A methionine, long, flexible and hydrophobic, lies on a strand near the C-terminus of our target, the flagellar basal body P-ring formation protein FlgA from Rhodobacterales. Around it are further strands and loops carrying both acidic and basic side chains. The binder is a nanobody of 113 residues. Every structure and outcome here comes from computation, and none has been measured in the laboratory.

Target sequence: MQRLVLLCLAAFLAAPPARAGTVVPARPIRGQSILTAGDLTLSDADTPGALSSIEEAVGKEAKVTLYTGRPILVNQIGEPALVERNQLVRMTYADGRLSITAEGRALDRAGVGEEVRVMNLTSRQVVTGQVTPRGGVMVAR

Starting nanobody: DVQLVESGGGLVQPGGSLRLSCAASESISSINFLAWYRQGPGEQRELVAVINSGGLTDYADSVKGRFTISRDNAKNMVYLLMSNLRPEDTAVYYCNRKRTGPWGQGTQVTVSS

Predicted complex (target, then binder):
């Protein structure tokens, strides 16, 4: 009447090893520099918010100086600048059904898909936009 | 956090068309920028199309004239209509609001004869 389940369940949850590691600079990296594979190495640390892929970092721009051995956070790198501070840029925005173009001056350094503040040269209004693939600035509204 | 889930990928012949969909977990009406990115084999992820809250769009040169991004705020959907597809458009396509992520699994588009 008693069922003794003698299953020695050697259930090995053979999870594949997680790709652990945190990208750190192998040497100091100056802000506004483009990252190269030789600048980077992996640390065994697992730091939240840090980059874990050297491949994704190569070709990006350091937003700030990065120090040897310190985890590189995702927000400390970005796209290479397509728009420079004080650069004249074409702004586009919608007004009802109209697409309106205006000239502006970038107040930030930014790459494709990044936000940038722009002063409209006619109205002197400062607005936030996004750098487009073609190097203009699309205003948020 | 808004979650964005891509779908609609598949295998198509060169010259074909495909519409990708991106379903948002929350209202997108207040999201200023929504975009499609793609990552080909051995390549870095690139921004291919962007749309702002007012419906203005822009495109990478490689896809302009062939791809159309749109958004439907009532349905919380973003779309990418791809026309005249070429083998070099083969990639995993991602929908996102921020270049820094987080990224979904994406949807695979394969253009092959």
């Amino acid at each position: 009447m008693q069922r003794l389940v003698l299953l020695c369940l050697a259930a090995f949850l053979a999870a594949p090893p997680a790709r652990a590691g945190t990208v750190v600079p192998a040497r100091p990296i100056r802000g506004q520099s483009i990252l190269t594979a030789g600048d980077l190495t992996l640390s065994d640390a697992d730091t939240p918010g840090a980059l874990s892929s050297i491949e994704e970092a190569v070709g990006k721009e350091a937003k700030v100086t990065l120090y040897t051995g310190r985890p590189i956070l995702v927000n400390q790198i970005g796209e290479p600048a397509l728009v420079e501070r004080n650069q004249l840029v074409r702004m586009t925005y919608a007004d009802g059904r109209l697409s309106i173009t205006a000239e502006g001056r970038a107040l930030d350094r930014a790459g494709v898909g990044e936000e940038v503040r722009v002063m409209n040269l006619t109205s002197r209004q400062v607005v936030t936009g996004q750098v487009t693939p073609r190097g203009g600035v699309m205003v948020a509204r | 956090d808004v979650q964005l889930v891509e779908s609609g990928g598949g295998l198509v012949q060169p010259g074909g068309s495909l519409r990708l969909s991106c379903a948002a977990s929350e209202s997108i009406s207040s999201i200023n920028f929504l975009a499609w990115y793609r990552q080909g084999p051995g390549e870095q992820r690139e921004l291919v199309a962007v749309i702002n809250s007012g419906g203005l769009t822009d495109y990478a040169d490689s896809v302009k004239g062939r791809f159309t991004i749109s958004r439907d705020n009532a349905k919380n959907m973003v779309y990418l209509l791809m026309s005249n597809l070429r083998p070099e458009d083969t990639a995993v396509y991602y929908c996102n609001r921020k270049r820094t992520g987080p990224w979904g699994q994406g949807t695979q588009v394969t253009v092959s004869s």

Residues are numbered sequentially along each chain, not by an antibody scheme. Each round makes a change to the parent, the best design so far, and is compared with it.

Round 1. What happens with N52→V in the nanobody's CDR2?

Result: Predicted affinity is much lower, and no reliable pose emerges. In the parent, N52 rests against the target's M138 and hydrogen-bonds to the backbone of its V139. Valine could suit a methionine neighbour, but its side chain cannot form that bond, which may be what the position needs.

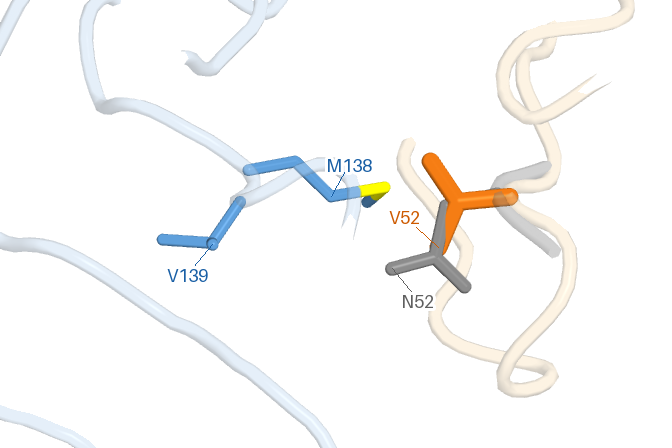
N52→V laid onto the parent's pose near target M138 and V139, with the old side chain gray, the new one orange and target residues blue. Dashes in these pictures mark polar contacts in a single prediction; only those that persist from model to model count as bonds in the text.

Round 2. How does F33→H in CDR1 fare?

Result: The change is predicted to impair binding severely. F33 spreads across the target's G129, Q130, M138, V139 and A140, whereas the variant cannot be placed with confidence. Histidine is also a flat ring, but it is smaller and more polar, so it probably covers this patch less well.

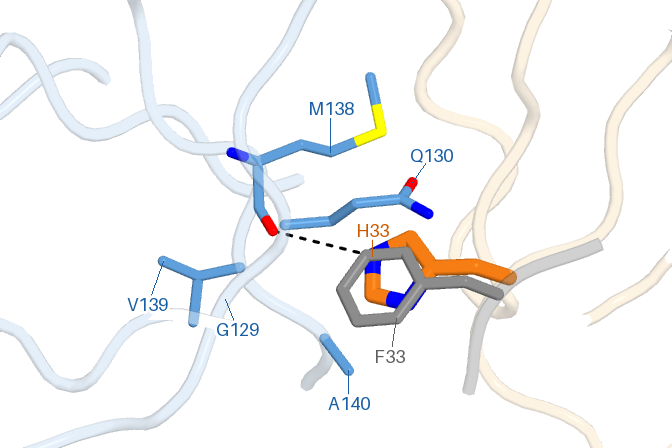
F33→H with target G129, Q130 and M138 to A140.

Round 3. What does N52→R do in CDR2?

Result: The modelled interface deteriorates sharply, leaving no dependable pose. Arginine can donate hydrogen bonds, but from the end of a much longer, charged side chain. It is probably unable to meet the backbone of target V139 where asparagine does.

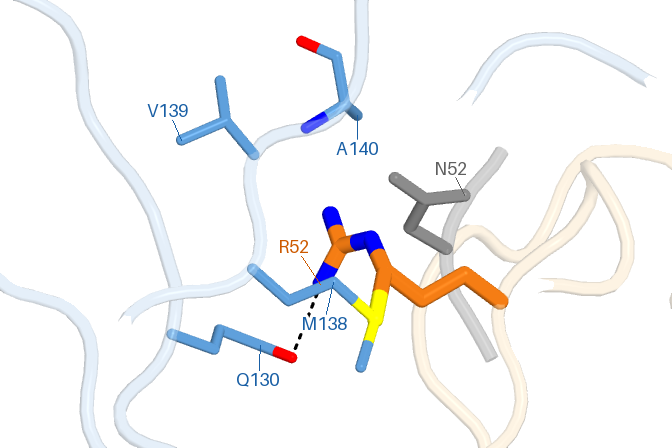
N52→R with target Q130 and M138 to A140.

Round 4. What comes of S53→N, one step along CDR2?

Result: Predicted affinity is about the same, so the parent stays. S53 hydrogen-bonds to the backbone of target A140, while asparagine instead lies against R141, the target's last residue. One contact seems to make up for the other.

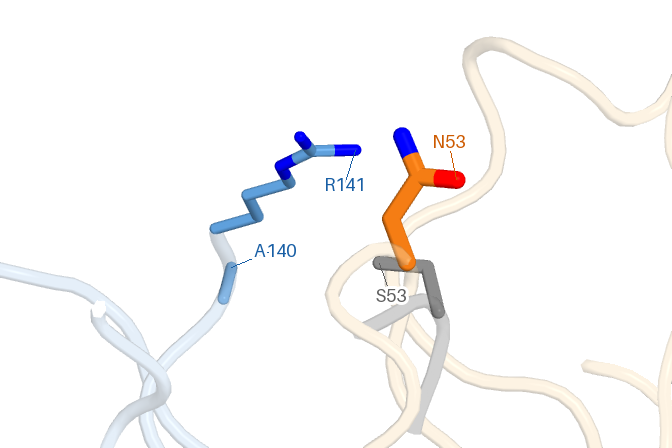
S53→N with target A140 and R141.

Round 5. How does the nanobody respond to T100→S in CDR3?

Result: The modelled interface holds about level, and the change is not kept. Threonine touches target V74, but serine, a methyl group smaller, finds no steady partner. The nanobody's L56 also loses touch with target A94 and S99. These contacts appear to count for little.

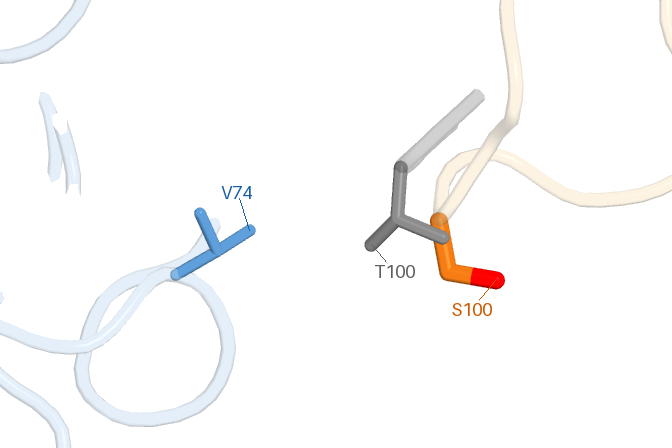
T100→S with target V74.

Round 6. What follows from N52→T in CDR2?

Result: This is predicted to impair binding greatly, and the pose becomes uncertain. Threonine is small and polar, yet it branches close to the main chain and its hydroxyl has less reach than an amide. Polarity alone seems insufficient to replace asparagine's fit against target M138 and V139.

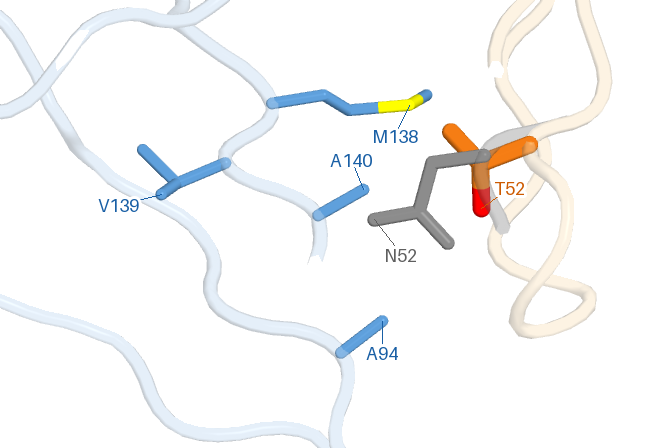
N52→T with target A94 and M138 to A140.

Round 7. What is the effect of Y59→F at the end of CDR2?

Result: Predicted binding is essentially unchanged, and the parent stands. Tyrosine only grazes the target's P133 and R134, and phenylalanine does likewise. The hydroxyl that distinguishes them apparently has no role at the interface.

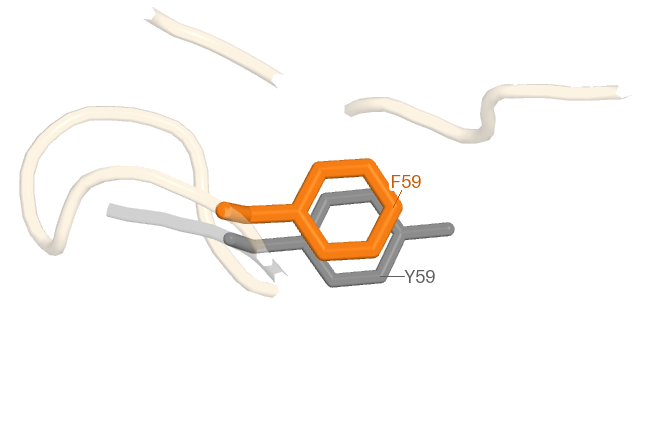
Y59→F, with no target residue near enough to draw.

Round 8. What happens with R99→E in CDR3?

Result: Predicted affinity falls a long way, with no trustworthy pose. The nanobody's R99 lies against target E79 and forms a salt bridge with it, although it also sits near the like charge of target K60. Glutamate brings a negative charge toward E79 and the nearby target E114, so repulsion is a plausible cause.

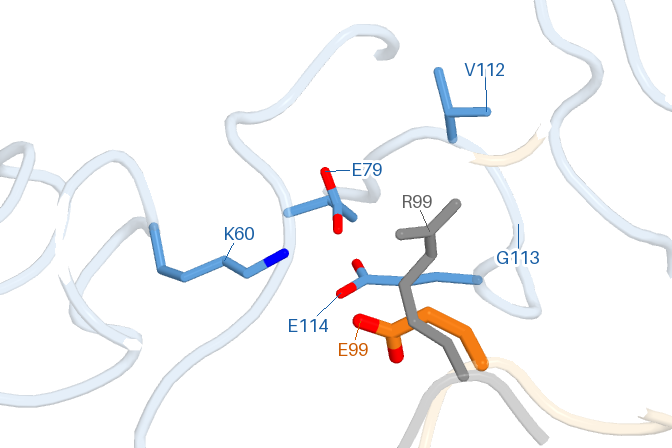
R99→E with target K60, E79 and V112 to E114.

Round 9. How does Y59→Q in CDR2 fare?

Result: The modelled interface is neither better nor worse overall, so Y59 remains. Where tyrosine merely brushes the target, Q59 makes a hydrogen bond involving backbone with target R134, and the nanobody's D58 gains a salt bridge to that arginine. However, D58 loses contact with target P133, and the nanobody's L56 with target S99. The gains and losses may simply cancel.

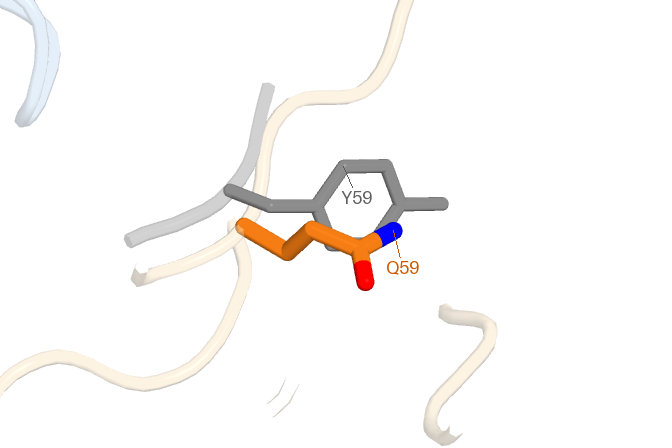
Y59→Q, with no target residue close enough to be shown.

Round 10. What does D58→K do in CDR2?

Result: The modelled interface deteriorates badly, and no convincing pose is found. D58 hydrogen-bonds to target T132 and lies along the stretch from T132 to R134. Lysine cannot accept that bond, and it brings a long, positive side chain toward R134. Either could account for the loss.

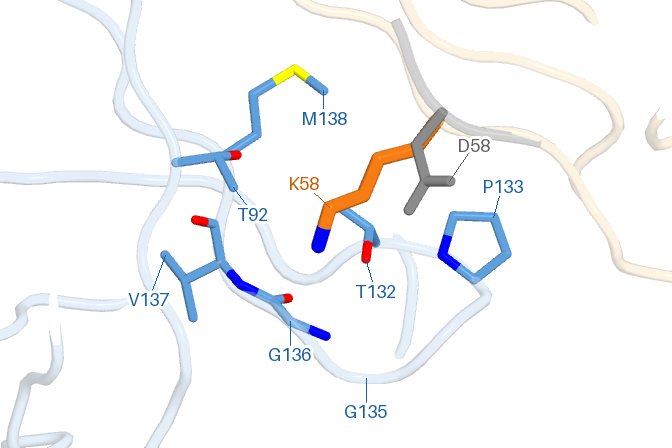
D58→K laid onto the parent's pose, with target residues including T92, T132, P133 and M138.

Round 11. What comes of N52→L in CDR2?

Result: Predicted affinity is far lower, and the variant has no reliable placement. Leucine is close to asparagine in shape but lacks its amide. That makes this the clearest hint that the hydrogen bond to target V139 matters, beyond simply filling the space beside M138.

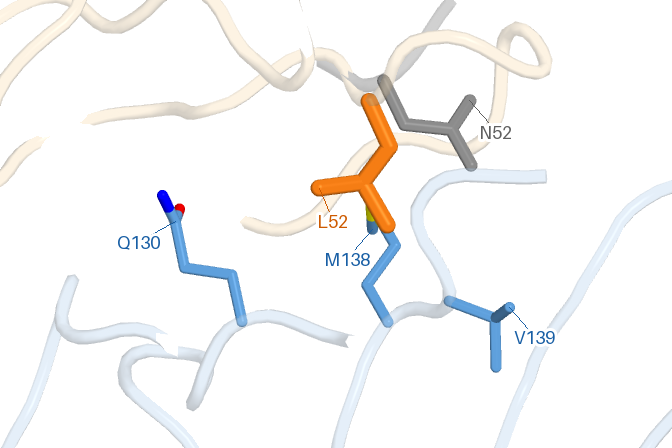
N52→L laid onto the parent's pose near target Q130, M138 and V139.

Round 12. How does the nanobody respond to G54→L in CDR2?

Result: The change is predicted to impair binding heavily. Glycine barely reaches target A94 and R141, and with leucine the pose is uncertain. There may be no room for a side chain, or the loop may need a backbone bend that glycine adopts more easily. A residue with little contact is not necessarily free to vary.

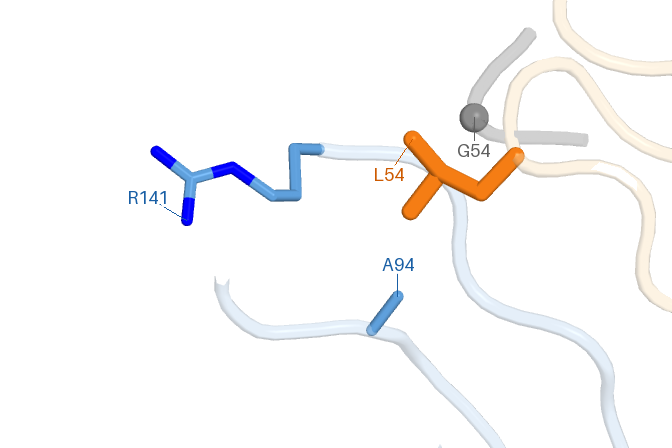
G54→L with target A94 and R141.

Round 13. What follows from R99→P in CDR3?

Result: The change is predicted to improve binding, and this variant becomes the parent. Proline gives up the salt bridge to target E79 but still rests against that residue, and it adds contact with target G113. The like-charge encounter with target K60 disappears. Elsewhere, the nanobody's Q44 loses its hydrogen bond to the backbone of target E55, and its L56 lets go of target A94 and S99.

The salt bridge is thus dispensable. Taken with round 8, this suggests that a compact, neutral residue suits a spot flanked by both charges. Proline may also stiffen the loop.

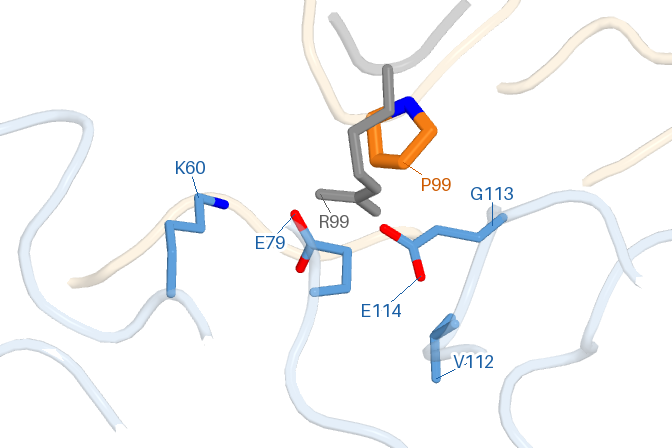
R99→P with target K60, E79 and V112 to E114.

Round 14. What is the effect of N52→R now that the parent carries P99?

Result: Predicted affinity drops steeply, as in round 3, and again no pose is dependable. N52 still meets target M138 and the backbone of V139 in this parent. The altered CDR3 evidently does not make up for their disruption.

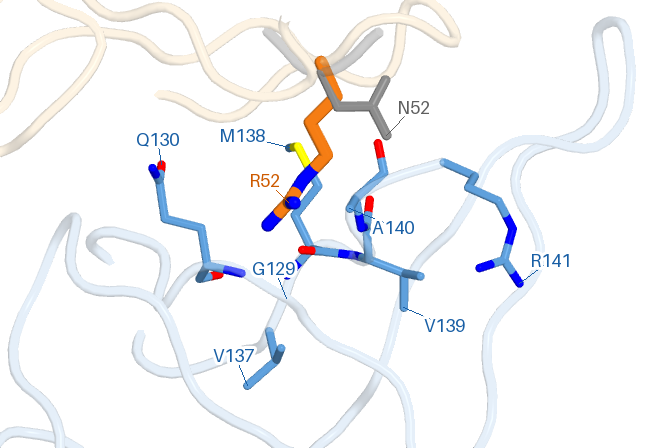
N52→R laid onto the parent's pose, with target G129, Q130 and V137 to R141.

Round 15. What happens with L56→F in CDR2?

Result: The modelled interface deteriorates greatly. Leucine lies against the target's T92, Y93 and M138. Phenylalanine keeps T92 and M138, loses Y93 and reaches target A94 and S99. These contacts do not explain so large a fall, though a rigid ring may fit the surface less comfortably. Wider contact need not mean a better fit.

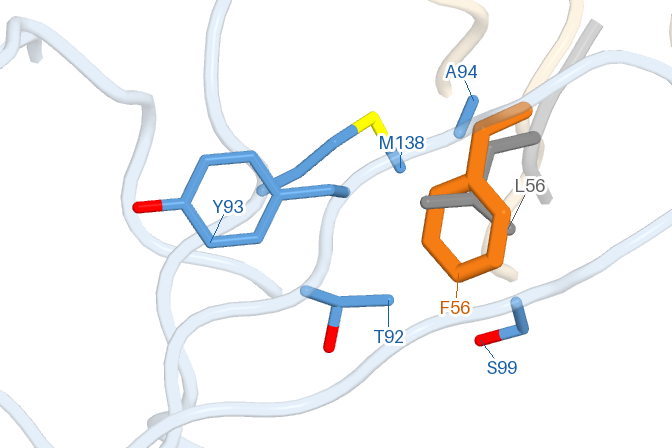
L56→F with target T92, Y93, A94, S99 and M138.

Round 16. How does T100→S in CDR3 fare beside P99?

Result: Predicted affinity is higher, and the change is carried into the new parent. Neither threonine nor serine makes steady contact with the target here, so contacts offer no explanation. The same change made no real difference in round 5, which suggests that its value depends on the neighbouring proline, perhaps through the shape of the loop.

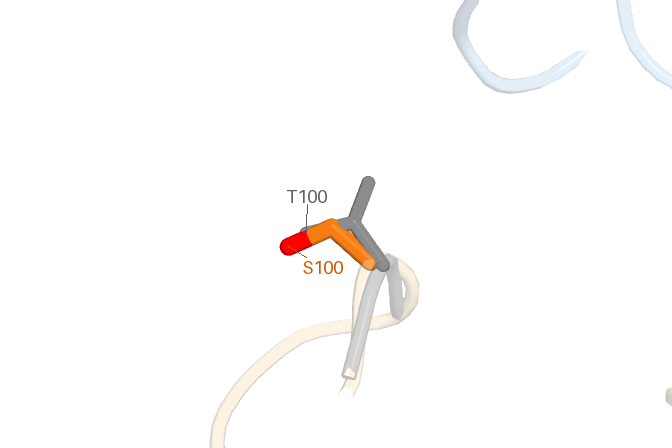
T100→S, with no target residue within drawing range.

Round 17. What does V50→F do in CDR2?

Result: This change is predicted to impair binding substantially, and the parent is retained. Valine only skims the target's Q130, P133 and M138, while phenylalanine presses on Q130 and M138. Meanwhile, the nanobody's F33 loses contact with target V139, and N52 loses its hydrogen bond to that residue's backbone. The ring probably wedges its neighbours away from the target.

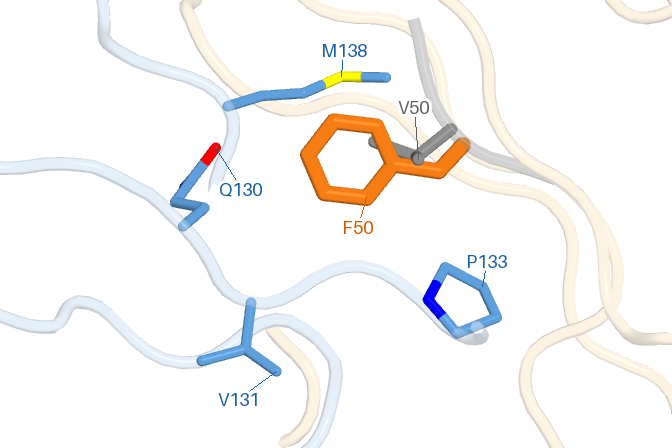
V50→F with target Q130, V131, P133 and M138.

The best design overall carries R99→P + T100→S. Its predicted affinity is much higher than the starting nanobody's, and its interface is modelled with confidence.

Final nanobody: DVQLVESGGGLVQPGGSLRLSCAASESISSINFLAWYRQGPGEQRELVAVINSGGLTDYADSVKGRFTISRDNAKNMVYLLMSNLRPEDTAVYYCNRKPSGPWGQGTQVTVSS

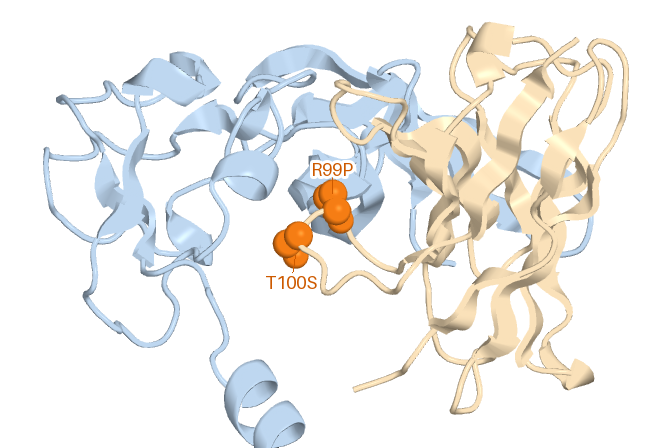
The whole final complex, with the target pale blue, the nanobody pale orange and the side chains that differ from the start as orange spheres.

What does this target want from a binder? The predictions favor a close fit around its M138 and V139: phenylalanine at nanobody position 33, an asparagine at 52 to bond with the target backbone, and leucine at 56. They also favor aspartate at 58 for the hydrogen bond to target T132, valine at 50 and glycine at 54. In CDR3 they prefer a neutral proline at 99, against target E79 and G113, followed by serine. Positions 53 and 59 tolerate the alternatives tried.

The nanobody's framework adds salt bridges from R45 to target E56 and from D61 to target R134, and sets L47 against target V112 and P133, though no round tests these. The predictions argue against replacing N52, making the ring at 33 more polar, adding bulk at 50, 54 or 56, and reversing the starting charge at 58 or 99.